The target is glutaredoxin from Bacillaceae.

Target sequence: MILTFYTKVDCPLCDKAKRKLQELQQDLNFTIEEKDIYQDDALLEKYQLMIPVVEHEGEMLAYGQVVKEEVRKRLLEKIR

Starting binder: PSLMARILRKKRRKLFNILMELRSVLTELFVIVDSGEASKEIKEAFERTFEIMKILIAEQQKVIAEEAKHQ

Co-folded model of the target and the binder:
């Protein structure tokens, strides 16, 4: 399972969200694929107001304030 | 573009400008909250600001979708 994580440099909200995803990796088996939205104009246009964004297979699981237990719930539904 | 598309584009632009300002405020509040030194009032301000931002993001998504119907 690969989660896409949309982020940017110098984003305190993004840094905290990444730490929460890394905590989930202790209990759940998934890979985090980071994408810096400033490297692609289409990503910047789509996500600049919403980052950090967590997606799986095009489905947005969380944005802005990433709540670890909400993401855990969503991932458990997909793994099982 | 149609008249409706131009009206919706103006609304989308206004929402985007408001959201950029709110994101700036949200980020300032978050830095204080994340420091561990935020008062209860500042934590509540962060949460209220974030809730408002989520509501306006949802409105912008609706406007984007409606604008696309009239392109």
């Amino acid at each position: 399972m690969i989660l896409t994580f949309y982020t940017k440099v110098d984003c305190p909200l993004c840094d905290k969200a990444k730490r929460k995803l890394q905590e989930l990796q202790q209990d759940l088996n998934f890979t985090i694929e980071e994408k810096d939205i400033y490297q692609d104009d289409a990503l910047l246009e789509k996500y600049q107001l919403m980052i950090p964004v967590v997606e799986h297979e095009g489905e947005m699981l969380a944005y802005g304030q990433v709540v670890k237990e909400e993401v855990r719930k969503r991932l458990l539904e997909k793994i099982r | 573009p149609s008249l409706m598309a131009r009206i919706l584009r103006k609304k989308r632009r206004k929402l985007f400008n408001i959201l950029m300002e709110l994101r700036s405020v949200l980020t300032e509040l978050f830095v204080i909250v994340d420091s561990g030194e935020a008062s209860k009032e500042i934590k509540e301000a962060f949460e209220r600001t974030f809730e408002i931002m989520k509501i306006l993001i949802a409105e912008q998504q609706k406007v984007i979708a409606e604008e696309a119907k009239h392109q």

Every structure and outcome described here is a model's prediction, not an experimental result.

## Design 1: Leu19

This design puts phenylalanine in place of Leu19, a residue on the binder's first helix that rests against target Leu49. The substitution sharply decreases the predicted affinity. The model finds no reliable placement for the variant, so there are no new contacts to read, but a rigid ring may be too bulky beside Leu49. The starting binder remains the parent.

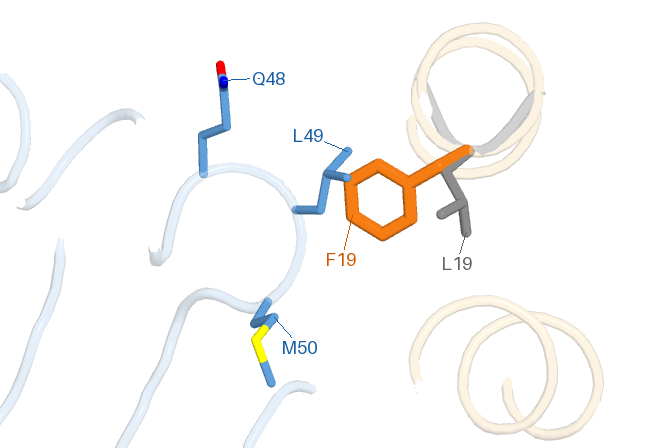
Phenylalanine (orange) in place of Leu19 (gray), overlaid on the parent's pose, with target Gln48, Leu49 and Met50 in blue. In every panel, a dashed line is a polar contact in that particular model; the text counts only contacts that most of the models share.

## Design 2: Phe30 and Asp34

Further along the first helix, lysine goes in place of Phe30 and histidine in place of Asp34. Phe30 covers target Pro12, Leu13 and Lys16, while Asp34 forms a salt bridge with that lysine. This binder falls far short of the parent in predicted binding and is dropped. Its position on the target is uncertain. Adding a positive charge near Lys16 while removing a negative one is plausibly unfavorable, though the two effects cannot be separated.

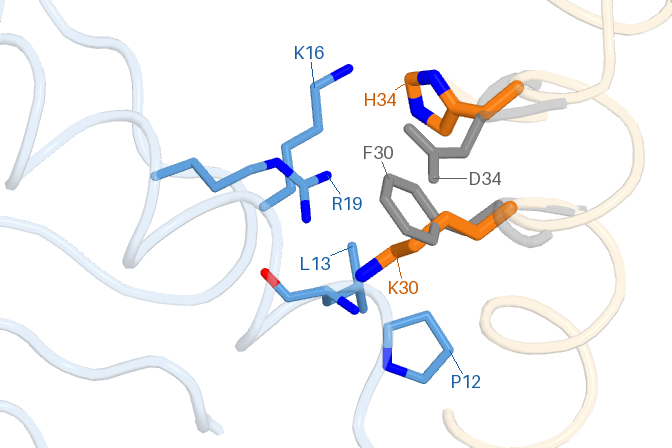
Lysine and histidine in place of Phe30 and Asp34, overlaid on the parent's pose near target Pro12, Leu13, Lys16 and Arg19.

## Design 3: Phe50

On the second helix, Phe50 lies against target Gly64 and Gln65. With lysine in its place, the complex is predicted to form far less readily, and the parent stands. No dependable pose emerges. Glycine leaves the target backbone open to a flat ring, and a flexible, charged chain probably covers it poorly.

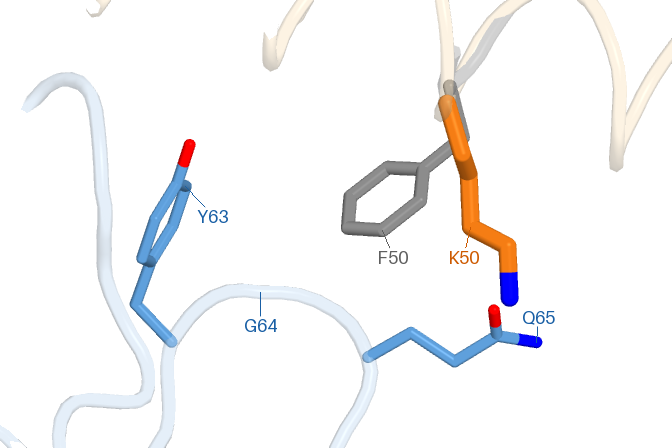
Lysine in place of Phe50, overlaid on the parent's pose beside target Tyr63, Gly64 and Gln65.

## Design 4: Phe30

Methionine goes in place of Phe30, the ring over target Pro12, Leu13 and Lys16. The substitution greatly lowers the computed affinity and is not kept. The model cannot settle how this variant docks. Since methionine is also nonpolar, the patch seems to need the breadth or rigidity of a ring as well.

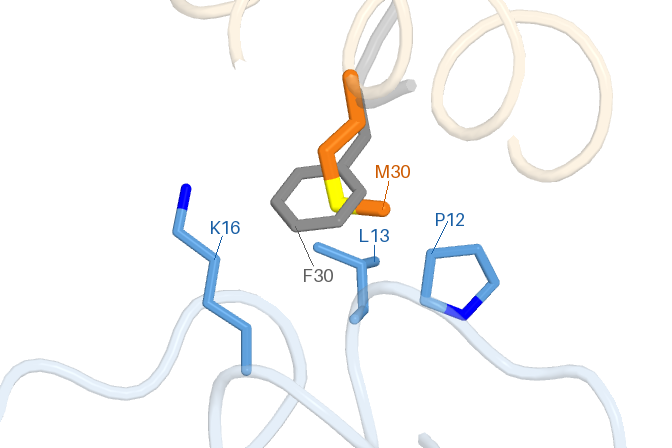
Methionine in place of Phe30, with target Pro12, Leu13 and Lys16.

## Design 5: Phe30 and Phe46

Here histidine is in place of Phe30 and tyrosine in place of Phe46. The original rings, one from each helix, both touch target Leu13. This binder is predicted to underperform the parent by a wide margin and is set aside. It has no trustworthy pose. Both substitutions keep a ring but add polar atoms, which may be costly to bury against leucine, although neither can be blamed individually.

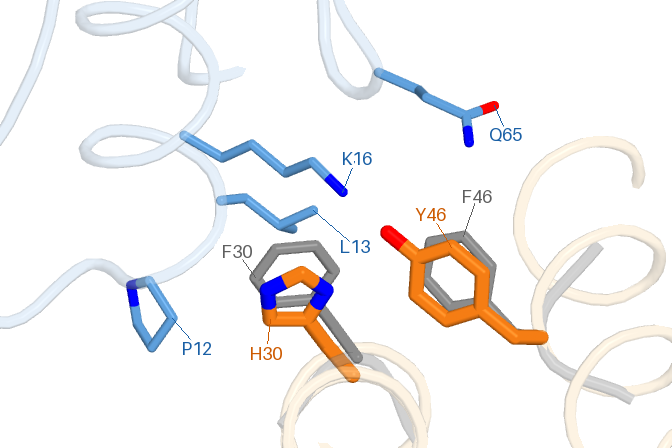
Histidine and tyrosine in place of Phe30 and Phe46, overlaid on the parent's pose near target Pro12, Leu13, Lys16 and Gln65.

## Design 6: Arg23 and Phe50

Lysine goes in place of Arg23 and valine in place of Phe50. From the first helix, Arg23 hydrogen bonds to the backbone of target Leu49 and Ile51 and leans on Ile51; Phe50 covers target Gly64 and Gln65. With both substitutions, the modelled complex forms far less readily, so the parent stays. The arrangement of the chains is unresolved. Lysine keeps the charge but lacks arginine's planar array of hydrogen bond donors, valine offers less surface than a ring, and either loss could matter.

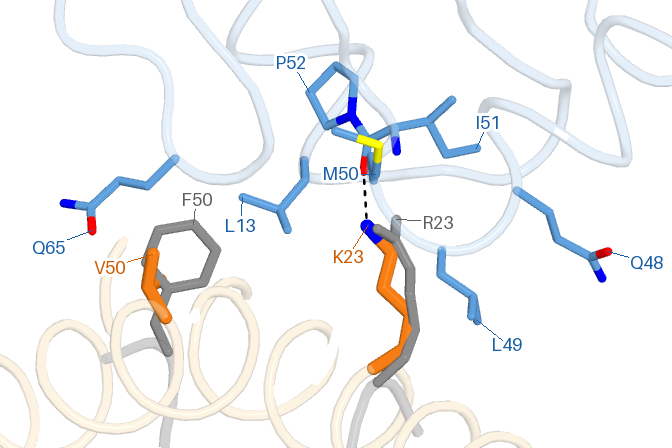
Lysine and valine in place of Arg23 and Phe50, with target Leu13, Gln48 through Pro52, and Gln65.

## Design 7: Arg23

Leucine in place of Arg23 changes only the residue that bonds to the backbone of target Leu49 and Ile51. Predicted affinity drops steeply, and arginine is retained. The variant cannot be placed with any certainty. A leucine side chain makes no hydrogen bonds, which suggests that nonpolar contact alone cannot do arginine's job.

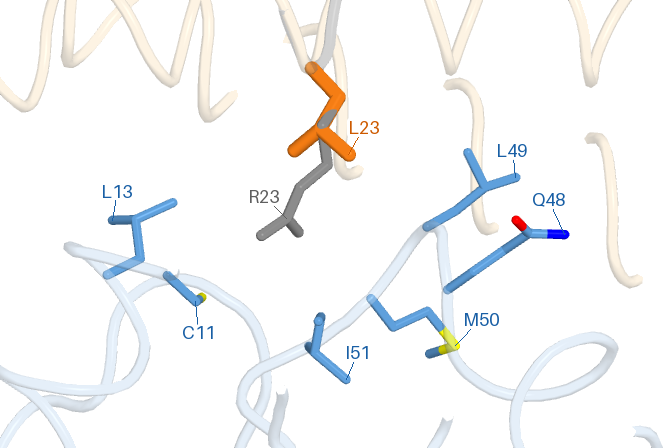
Leucine in place of Arg23, overlaid on the parent's pose near target Cys11, Leu13 and Gln48 through Ile51.

## Design 8: Gln60

Tyrosine goes in place of Gln60, which sits late in the second helix and only grazes target Leu49. This binder outperforms the parent in predicted binding and becomes the new parent. Tyr60 settles against Leu49, and the likely benefit is fuller burial of a leucine already flanked by binder Phe16, Leu19 and Met20. The gain comes even though binder Val31 loses contact with target Pro12 and binder Asp34 loses its salt bridge to target Lys16.

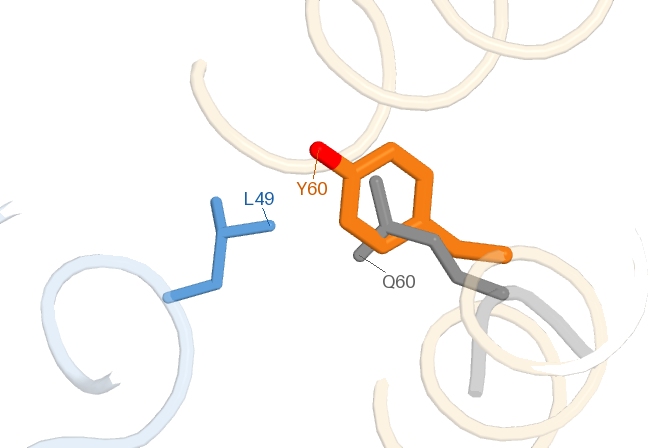
Tyrosine in place of Gln60, beside target Leu49.

## Design 9: Leu26

Leu26, on the first helix, touches target Leu13 in the starting binder but has no consistent partner in the current parent. With phenylalanine in its place, the complex is predicted to form far more readily, and this design, carrying Phe26 and Tyr60, becomes the parent.

Phe26 reaches Leu13, and its neighbors adjust. Binder Phe46 trades target Leu13 for Gln65, binder Phe50 adds target Tyr63, and binder Arg23 now lies against target Leu49. The larger ring probably fills a gap and helps both helices seat more closely.

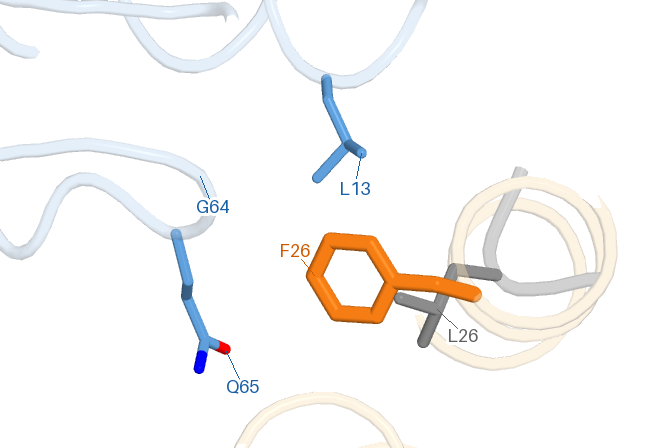
Phenylalanine in place of Leu26, with target Leu13, Gly64 and Gln65.

## Design 10: Ile64

Leucine goes in place of Ile64, near the end of the second helix and without lasting contact with the target. The substitution leaves predicted affinity about the same and is not carried forward. Leu64 finds no stable partner either, so this exchange of isomers probably goes unnoticed by the target.

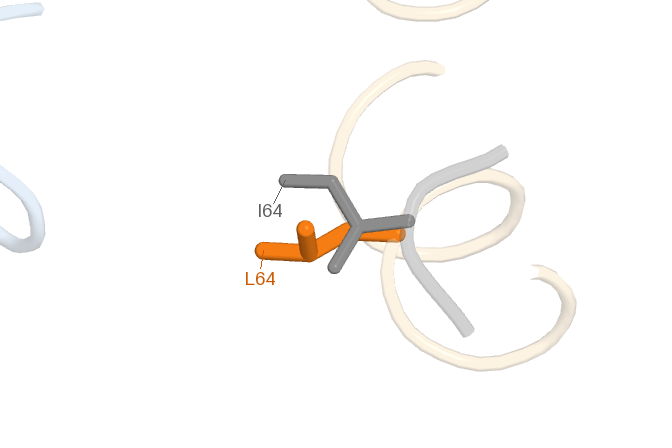
Leucine in place of Ile64, with no target residue near enough to draw.

## Design 11: Arg23 and Phe46

This design has glutamate in place of Arg23 and aspartate in place of Phe46. In the parent, Arg23 contacts target Leu49 and Ile51 and bonds to the Ile51 backbone, while Phe46 rests on target Gln65. The variant trails the parent badly in computed binding and is discarded. No credible pose is found. Glutamate cannot donate hydrogen bonds to backbone carbonyls, and aspartate puts a charge where a ring was, so both may contribute.

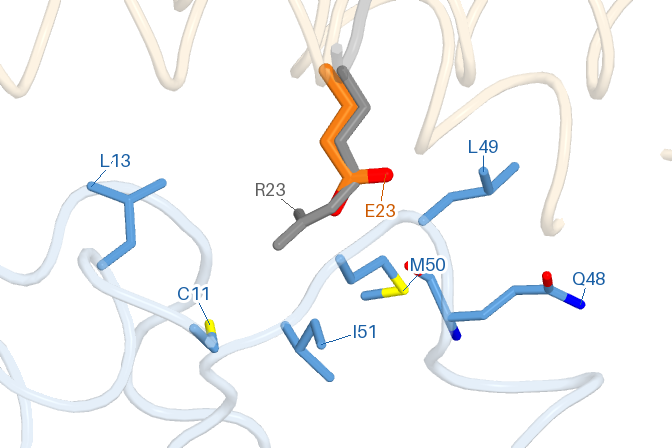
Glutamate in place of Arg23, with target Cys11, Leu13 and Gln48 through Ile51.

## Design 12: Met20

Met20, on the first helix, lies against target Leu49. With tryptophan in its place, the modelled complex forms about as readily, and the parent is unchanged. Trp20 only brushes target Gln48 and Leu49. Close contact from this position therefore looks dispensable, perhaps because other binder residues already cover Leu49.

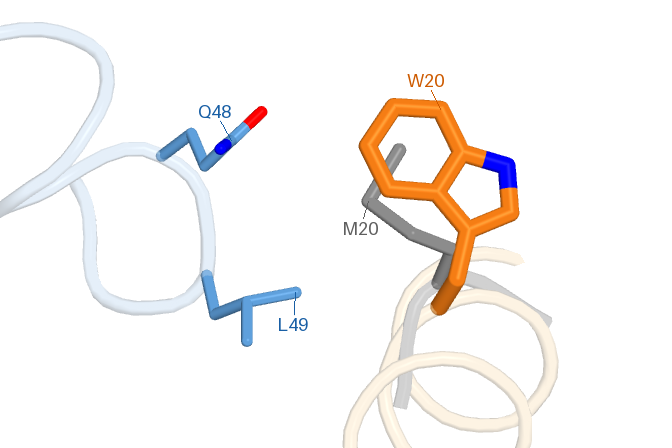
Tryptophan in place of Met20, near target Gln48 and Leu49.

## Design 13: Gln61

Histidine goes in place of Gln61, a second helix residue at the fringe of target Met50. Predicted affinity is essentially unaltered, so glutamine stays. His61 does make fuller contact with Met50, but the contacts do not explain why this brings no gain.

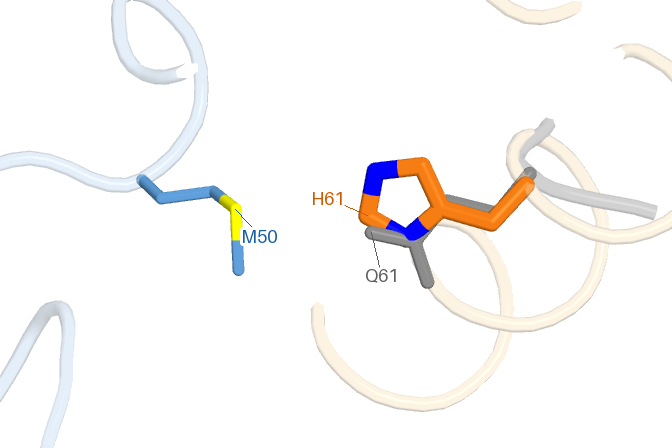
Histidine in place of Gln61, beside target Met50.

## Design 14: Phe50

Lysine in place of Phe50 returns, now in a parent where the ring spans target Tyr63, Gly64 and Gln65. This binder underperforms the parent in predicted binding and is not kept. Lys50 hydrogen bonds to Gln65, but binder Glu47 loses its own bond to that residue and binder Lys54 leaves Tyr63. Binder Val31 and Asp34 pick up target Pro12 and Lys16, respectively. Apparently these additions do not repay the loss of broad aromatic cover, in keeping with design 3.

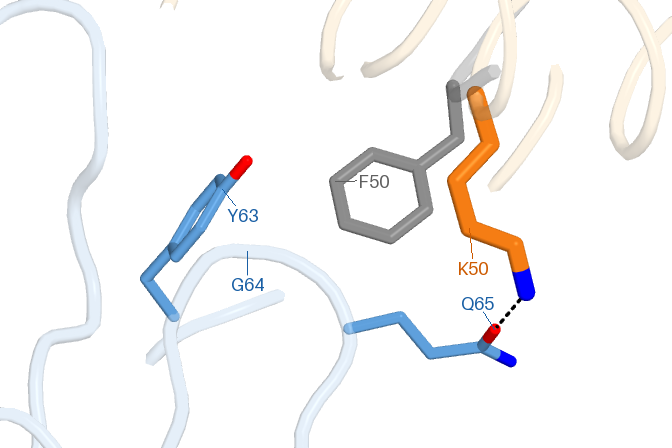
Lysine in place of Phe50, with target Tyr63, Gly64 and Gln65.

## Design 15: Leu19 and Glu47

Phenylalanine goes in place of Leu19, which touches target Leu49, and serine in place of Glu47, which hydrogen bonds to target Gln65 from the second helix. The complex is expected to form far less readily, and the parent holds. The model gives no firm docking. Phe19 alone is very damaging in design 1 and could account for this result, leaving the effect of serine unknown.

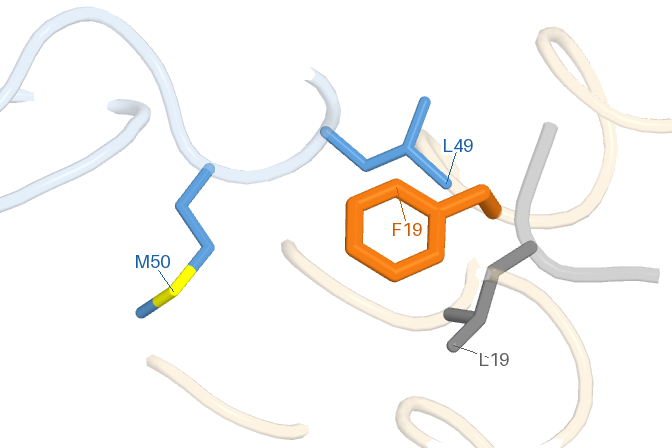
Phenylalanine in place of Leu19, near target Leu49 and Met50.

## Design 16: Phe30

Glutamate goes in place of Phe30, which still covers target Pro12, Leu13 and Lys16. The substitution decreases the predicted affinity and is dropped. Glu30 keeps contact with Leu13 and forms a salt bridge with Lys16, but no longer covers Pro12. An exposed ion pair must compete with water, and here it seems worth less than the nonpolar surface that phenylalanine buries.

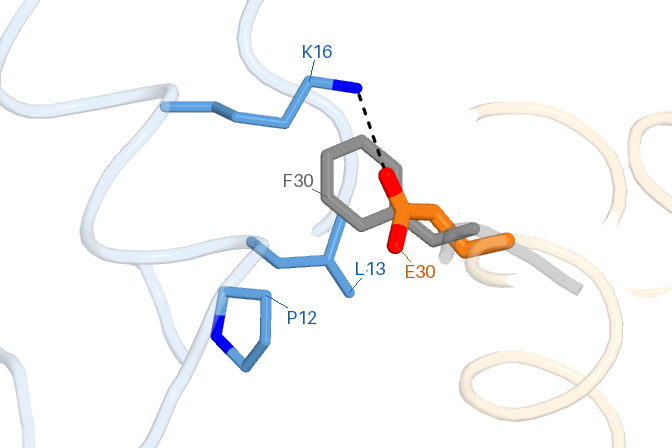
Glutamate in place of Phe30, with target Pro12, Leu13 and Lys16.

## Design 17: Ile57

Here tyrosine is in place of Ile57, which meets target Met50 and Tyr63 from the second helix. This binder falls far below the parent in modelled binding, so isoleucine remains. Tyr57 touches the same target residues, and the contacts alone do not explain the loss. One possibility is that the long, polar-tipped ring fits poorly in a space suited to a compact branched chain.

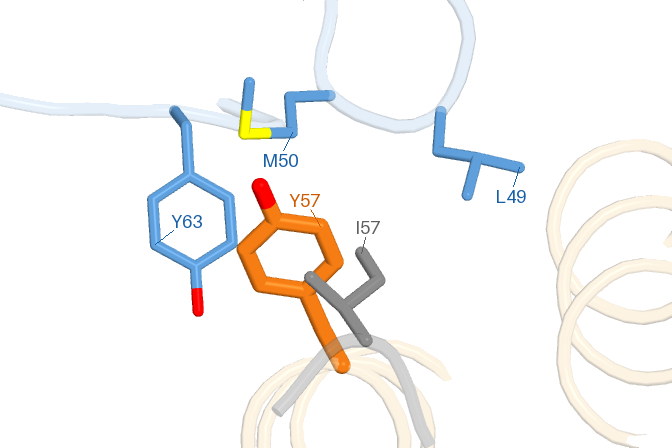
Tyrosine in place of Ile57, with target Leu49, Met50 and Tyr63.

## Design 18: Phe26 and Phe46

Tyrosine goes in place of Phe26, which sits on target Leu13, and valine in place of Phe46, which sits on target Gln65. The complex is predicted to form less readily, and neither substitution is kept. Tyr26 retains Leu13 and both touches and hydrogen bonds to Gln65, which Val46 scarcely reaches. Binder Val31 gains target Pro12, while binder Arg23 no longer rests on target Leu49. The cost could come from burying the hydroxyl, shrinking residue 46, or both.

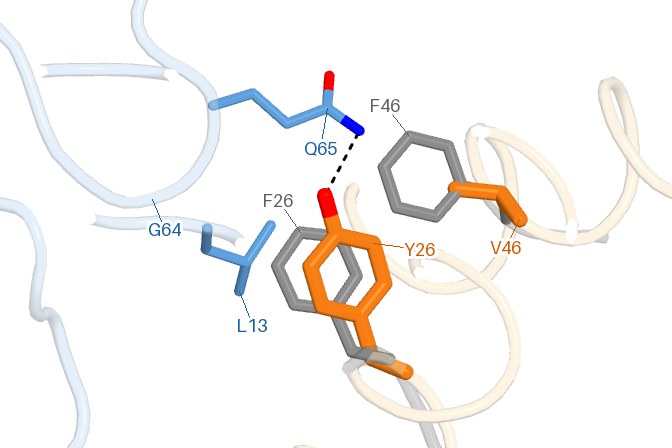
Tyrosine and valine in place of Phe26 and Phe46, with target Leu13, Gly64 and Gln65.

## Design 19: Leu19 and Ile64

This design has glycine in place of Leu19, which contacts target Leu49, and leucine in place of Ile64, which has no regular target partner. Together the substitutions increase the predicted affinity, and both are carried forward.

Gly19 hardly reaches Leu49, while Leu64 now lies against target Glu45. Binder Arg12 gains a salt bridge to Glu45, binder Met20 adds target Gln48, and binder Arg23 regains its hydrogen bond to the Leu49 backbone. Since Leu64 alone makes little difference in design 10, the gain appears to need Gly19, by itself or in combination. Glycine usually destabilizes a helix, but removing bulk here may let this end of the binder approach more closely, which would also fit the poor showing of phenylalanine.

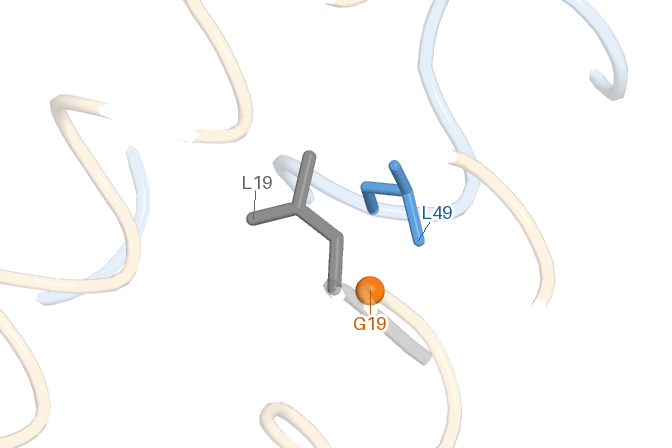
Glycine in place of Leu19, beside target Leu49.

## The final binder and the target's preferences

The best design overall is design 19, predicted to bind far better than the starting binder and modelled in a well-defined pose. It carries glycine in place of Leu19, phenylalanine in place of Leu26, tyrosine in place of Gln60 and leucine in place of Ile64.

Final binder: PSLMARILRKKRRKLFNIGMELRSVFTELFVIVDSGEASKEIKEAFERTFEIMKILIAEYQKVLAEEAKHQ

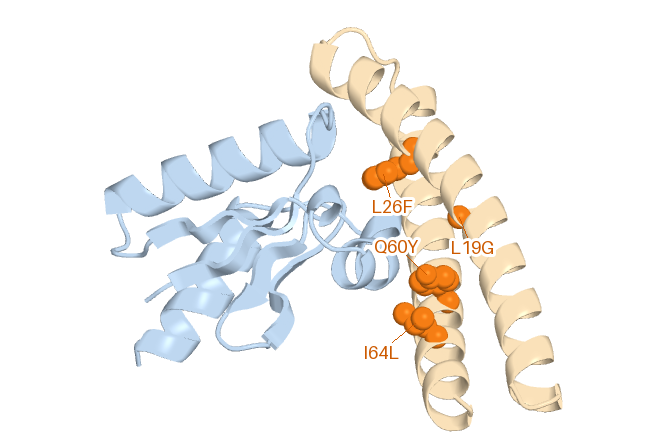
The final complex, with the target pale blue, the binder pale orange and the side chains that differ from the start as orange spheres.

The predictions favor nonpolar rings over two neighboring parts of the target. Binder Phe26 and Phe30 cover the patch around target Leu13, while binder Phe46 and Phe50 cover target Tyr63 through Gln65. The case is clearest at binder positions 26, 30 and 50, since Phe46 is only ever changed alongside another residue. They also favor arginine at binder position 23, bonding to the backbone of target Leu49 and Ile51, and compact isoleucine over tyrosine at 57, against target Leu49, Met50 and Tyr63.

Around target Leu49, the preferred binder has tyrosine at 60, which in the final model also bonds to the backbone of target Glu45, and glycine at 19 together with leucine at 64. Binder positions 20 and 61 tolerate the substitutions tried. The predictions argue against bulky rings at binder positions 19 and 57, against giving up Arg23, and against exchanging Phe30 or Phe50 for a charged side chain, even one that makes a new salt bridge or hydrogen bond.